# Binder edits against a putative Se/S carrier protein-like domain

The target is the putative Se/S carrier protein-like domain-containing protein from Eubacteriales.

Target sequence: MRPKELRIIVTFETTTAAMAFESEAKKRQIAGRLIPVPREITAGCGLSFSAPIEEKEQIYNLIQQLQYQQVLELII

Starting binder sequence: SPEDDEEREQLKRILRNLAREAPRFRRAARALIAMLSGEDEGAESEGNREALAEFARDYPVQFRQIVRVVRNQ

Modelled complex:
Amino acid sequence: MRPKELRIIVTFETTTAAMAFESEAKKRQIAGRLIPVPREITAGCGLSFSAPIEEKEQIYNLIQQLQYQQVLELII
Amino acid sequence: SPEDDEEREQLKRILRNLAREAPRFRRAARALIAMLSGEDEGAESEGNREALAEFARDYPVQFRQIVRVVRNQ
Repeated sequence: MRPKELRIIVTFETTTAAMAFESEAKKRQIAGRLIPVPREITAGCGLSFSAPIEEKEQIYNLIQQLQYQQVLELII
Repeated sequence: SPEDDEEREQLKRILRNLAREAPRFRRAARALIAMLSGEDEGAESEGNREALAEFARDYPVQFRQIVRVVRNQ
């Protein structure tokens, strides 16, 4: 079992919004990837972007420019 | 490897969601799912090639990831 860690999680209403977010994150070399929405979250298109908490500042910069549903901090 | 299998299944999940949500990418999504599943039907027709080109134009990062995974199968 992989160690759990604090991560920043972004959720989306649509798959296209999720893909656009991941595409921009990779362009900016922000660590993270799309994952299934964690069980603690019951909303959206079923996809979320999960990143190390150290990327929080850059994630908040992306959120200012891209479509998303919500941002959470979770240990997963 | 378990990590490669997980990545492949996540990509297929994303593509299935896309096909449901965005009809204009449905053909590309189905072709890419077939390629990720080891089926060599994805790029043989002119319509599939055009659909894949449209997908690659809009989502070049995801397209490169999918191609890499297919090539490593």

All structures and binding outcomes here are computed predictions, not measurements.

## 1. L18S

What happens when L18, in the binder's first helix, becomes serine?

Result: Computed binding goes down, and the starting design remains the current lead. Leucine rests against target M19, whereas the serine candidate cannot be placed reliably on the target. A small polar side chain is probably a poor partner for the greasy methionine.

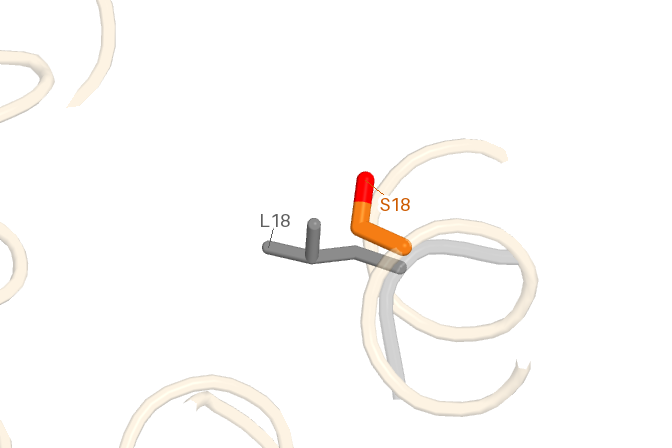
L18S, with the old binder overlaid on the new pose, the old side chain gray and the new one orange; target residues, blue in close-ups, are too distant to appear here. The close-ups each come from a single predicted structure, whose polar contacts are dashed; the text counts only contacts that most of the models share.

## 2. N17L

How does the binder fare with leucine in place of neighboring N17?

Result: The edit is expected to hurt and is dropped. Asparagine lies against target T15, and with leucine the binder's placement becomes uncertain. The two side chains are similar in size, so a polar amide may be the better match beside threonine.

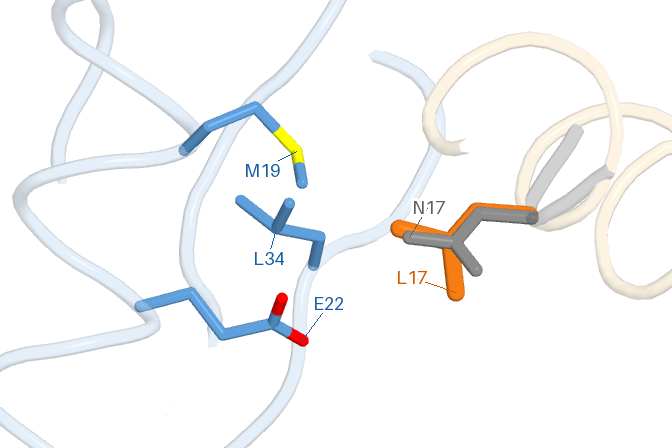
N17L, with the old binder overlaid on the new pose, and target M19, E22 and L34.

## 3. R13Y

What does tyrosine do in place of R13 in the binder's first helix?

Result: It brings a large predicted gain, and this candidate becomes the current lead. Arginine only grazes target P36. Tyrosine packs against target P36 and L47 and hydrogen-bonds to the backbone of target G46. Its ring plausibly suits the nonpolar proline and leucine while holding a hydroxyl within reach of the backbone. Elsewhere, binder L18 picks up target T15, and binder E21 loses its packing against target T14.

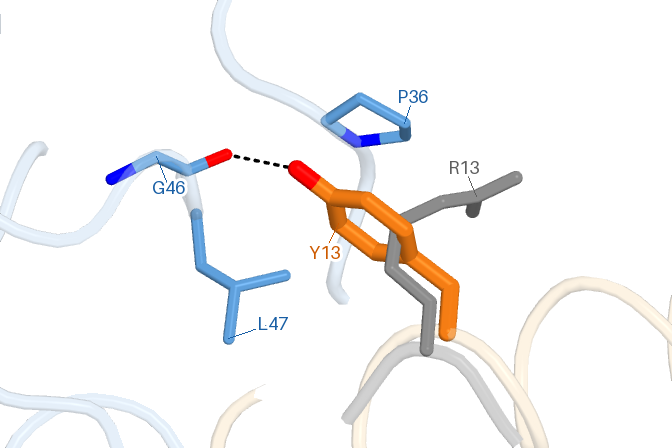
R13Y with target P36, G46 and L47.

## 4. E6Q and Y13V

What if the binder's first helix takes glutamine at position 6 and valine at 13?

Result: The pair comes out far behind in the prediction and is not kept. Binder E6 only brushes target R33, and glutamine has no lasting contact. Valine gives up tyrosine's hold on target P36, G46 and L47. Binder I14 and L18 also lose target L34 and T15, respectively, although binder Q10 gains a hydrogen bond to the target's L34 backbone. The missing ring is a likely cause, but this candidate cannot separate the edits.

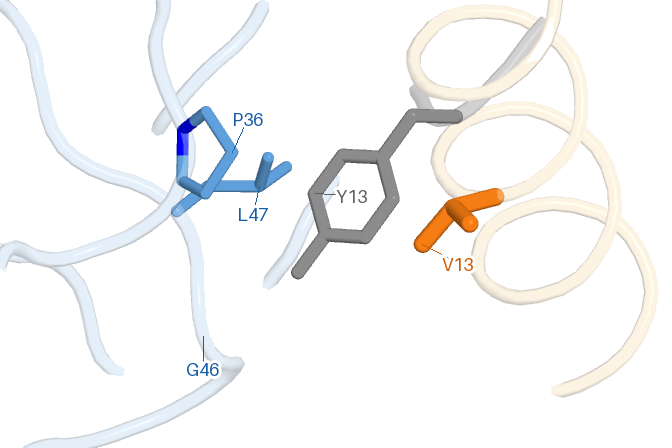
Y13V with target P36, G46 and L47.

## 5. Y13Q

How does changing only binder Y13, to glutamine, play out?

Result: Computed binding falls sharply, so tyrosine stays. Glutamine can form hydrogen bonds, yet it keeps none of the contacts with target P36, G46 and L47. Binder I14 also loses target L34. A new hydrogen bond from binder Q10 to the target's L34 backbone and packing of binder E21 against target T14 do not compensate. The site appears to want a broad ring, beyond a polar tip alone.

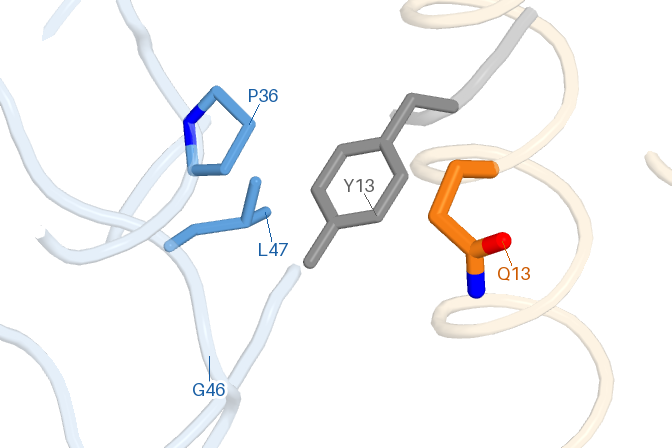
Y13Q with target P36, G46 and L47.

## 6. E6D

What comes of shortening binder E6 to aspartate?

Result: Predicted binding is essentially unchanged, and the current lead stands. Glutamate makes only glancing contact with target R33, and aspartate keeps the charge without a regular partner. In this design there seems to be little contact to lose.

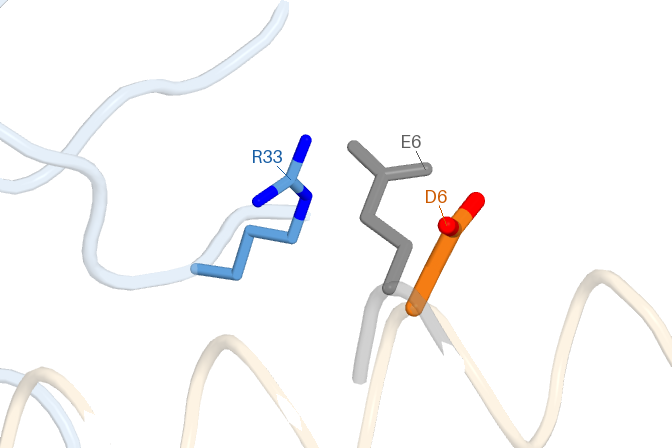
E6D with target R33.

## 7. F55A

What happens when F55, in the binder's third helix, becomes alanine?

Result: The predicted loss is large, and phenylalanine is retained. Its ring presses against target M19, while the alanine candidate has no dependable binding position. A methyl group probably cannot cover the methionine, and removing the ring may also loosen the binder's own core.

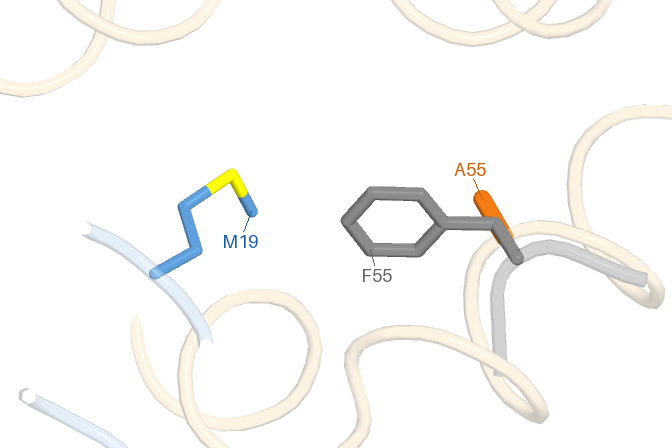
F55A with target M19.

## 8. Q65Y

How does tyrosine compare with Q65 in the binder's fourth helix?

Result: It is predicted to weaken binding greatly and is set aside. Neither residue has a persistent target contact. Nearby, binder Q62 shifts its packing from target M19 to target S23, and binder V61 loses that serine. The effect may be indirect, though these shifts do not clearly explain its size.

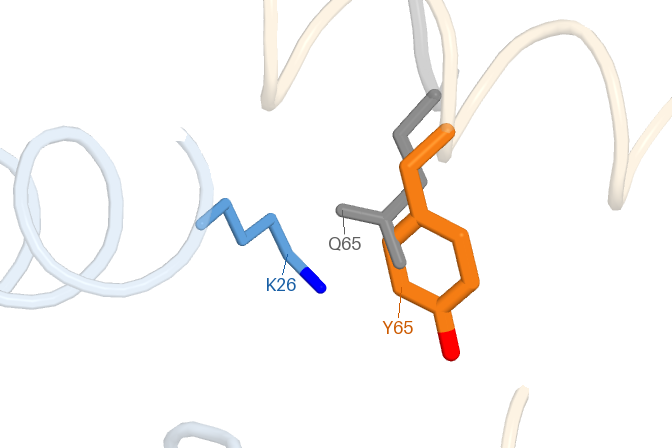
Q65Y with target K26.

## 9. V61F

What if V61, in the same binder helix, grows to phenylalanine?

Result: The prediction is about level, so valine stays. Valine touches target S23, K26 and K27, whereas phenylalanine meets only the lysines. Their flexible side chains may accommodate the ring without rewarding its bulk.

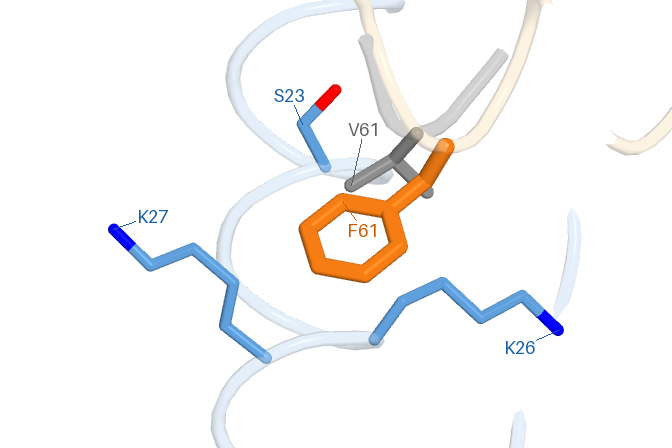
V61F with target S23, K26 and K27.

## 10. Y59V

What is the effect of valine at Y59, in the loop before the binder's fourth helix?

Result: This candidate comes out behind in the prediction and is dropped. Tyrosine leans on target M19, which valine scarcely reaches. The shorter side chain may cover the methionine poorly, but the binder also sits differently, so the cause may extend beyond that contact.

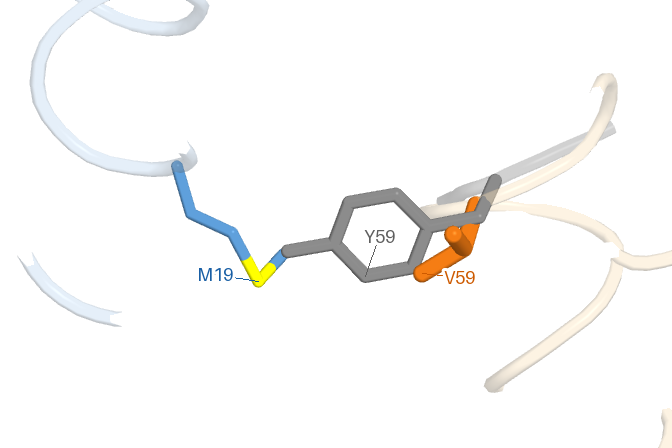
Y59V, with the old binder overlaid on the new pose, and target M19.

## 11. Y59F

How does phenylalanine fare in place of binder Y59?

Result: Computed binding goes up, and Y59F joins R13Y in the current lead. Phenylalanine preserves the contact with target M19 and adds target T16. Removing the hydroxyl may let the ring settle against the target helix without burying a polar group.

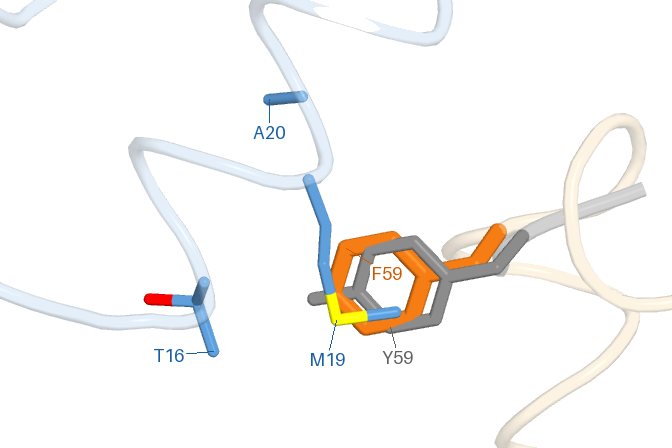
Y59F with target T16, M19 and A20.

## 12. F59L

What happens if binder F59 now becomes leucine?

Result: The edit is expected to hurt badly, and F59 is kept. Phenylalanine spans target T16 and M19, but with leucine no reliable arrangement of the complex emerges. Both are hydrophobic, which suggests that the ring's shape or reach matters too.

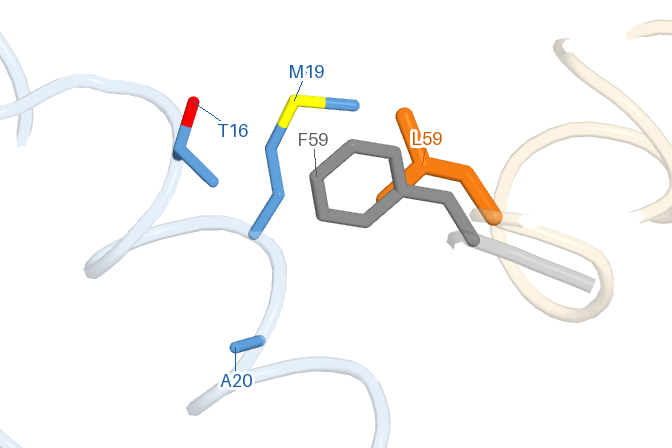
F59L with target T16, M19 and A20.

## 13. Q10L and F25Y

What do leucine at Q10 in the binder's first helix and tyrosine at F25 in a binder loop do together?

Result: They are predicted to strengthen binding, and both enter the current lead. Glutamine only skims target R33 and L34, while leucine nestles against target L34 and P36, plausibly extending the nonpolar patch beside binder Y13. Either ring at binder position 25 contacts target T16. Binder Q62 also gains a hydrogen bond to target S23. Position 10 shows the clearer change, but neither edit is tested alone, so the credit belongs to the pair.

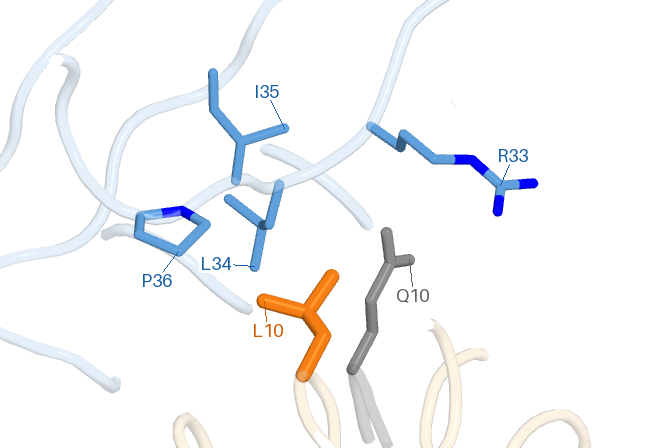
Q10L with target R33, L34, I35 and P36.

## 14. E6S and L18I

How does the binder respond to serine at position 6 and isoleucine at 18, both in its first helix?

Result: There is a large predicted loss, and neither edit is kept. In the current lead, E6 forms a salt bridge with target R2, whereas uncharged serine holds no target contact. Isoleucine retains leucine's contacts with target T15 and M19 and adds target T16, so touching more residues is no guarantee of a gain. The lost charge pair, an awkward fit of isoleucine's branch near the backbone, or both could be responsible.

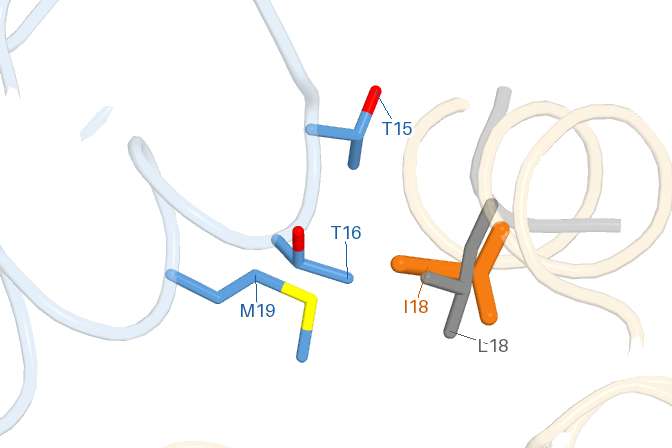
L18I with target T15, T16 and M19.

## 15. G42S and G47D

What if binder G42, in a loop, becomes serine and binder G47, in the third helix, becomes aspartate?

Result: Computed binding holds roughly steady, and the glycines stay. Neither position engages the target consistently before or after, which probably explains the lack of effect.

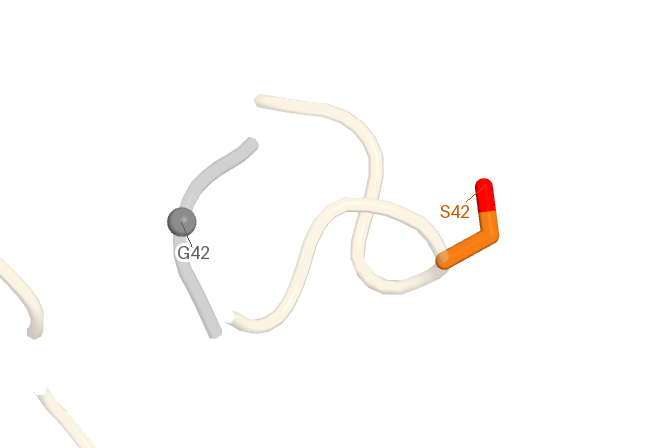
G42S, with the old binder overlaid on the new pose and no target residue near enough to show.

## 16. E21Y

What does tyrosine do in place of E21 in the binder's first helix?

Result: It is predicted to weaken binding, so glutamate remains. Glutamate hydrogen-bonds to both the backbone and side chain of target T15, while tyrosine merely brushes target T15 and C45. Binder N17 also loses target T15, although binder L10 gains target R33. The ring apparently cannot replace a well-placed carboxylate.

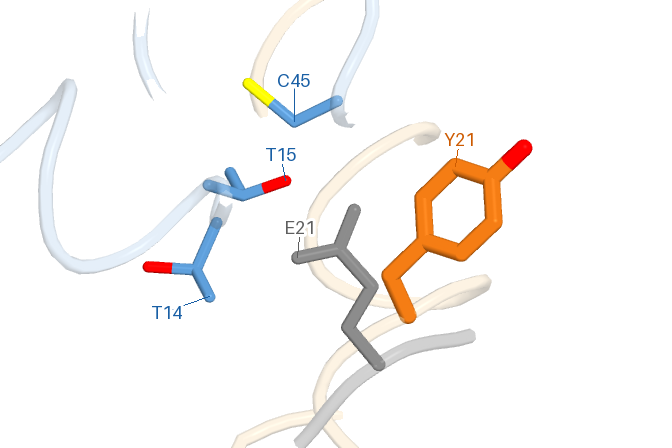
E21Y with target T14, T15 and C45.

## 17. F59V

How does valine compare with F59 in the current lead's loop?

Result: Computed binding goes down, and the edit is dropped. Valine touches target M19 but loses target T16. Binder Y25 loses that threonine too, and binder Q62 no longer hydrogen-bonds to target S23. This again suggests a preference for a ring, though the contacts do not explain why leucine costs more than the smaller valine.

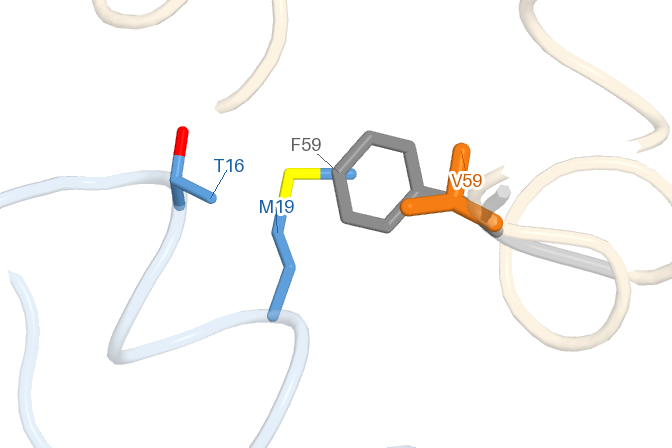
F59V with target T16 and M19.

## The final design

The best design overall is candidate 13, carrying Q10L, R13Y, F25Y and Y59F. It comes out far ahead of the start in the prediction, and its interface is modelled with confidence.

Final binder sequence: SPEDDEERELLKYILRNLAREAPRYRRAARALIAMLSGEDEGAESEGNREALAEFARDFPVQFRQIVRVVRNQ

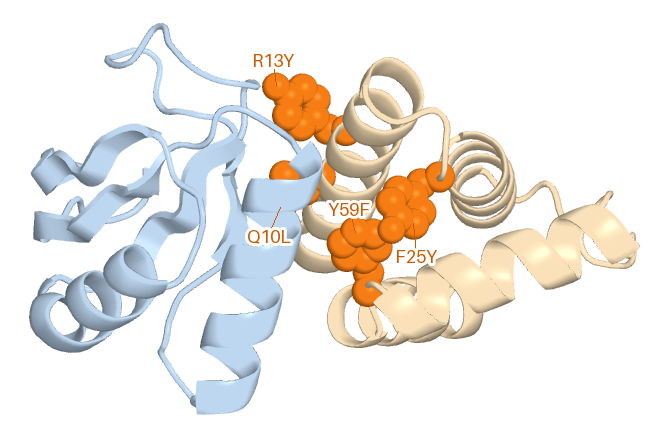
The whole final complex, with the target pale blue, the binder pale orange and side chains that differ from the start as orange spheres.

## What does this target want from a binder?

The predictions favor nonpolar cover around target M19, supplied by binder I14, L18, F55 and F59. Phenylalanine is the best residue tried at 59, where it joins binder Y25 against target T16. On the target's strands, they favor tyrosine at binder position 13, packing against target P36 and L47 and bonding to the target's G46 backbone. Binder L10 extends this patch, though its predicted benefit is seen only together with F25Y.

Polar contacts complete the modelled interface. Binder N17 and E21 meet target T15, binder E6 pairs with target R2, and binder Q62 hydrogen-bonds to target E22, S23 and the M19 backbone. Binder position 61, beside target K26, accepts valine or phenylalanine.

In the binder, the predictions argue against giving up the rings at 13, 55 or 59, placing serine at 18, or combining E6S with L18I. They also disfavor leucine at 17 and tyrosine at 21 or 65. Overall, they favor rings where the target offers a nonpolar surface to lie on, and polar side chains at binder positions 17 and 21.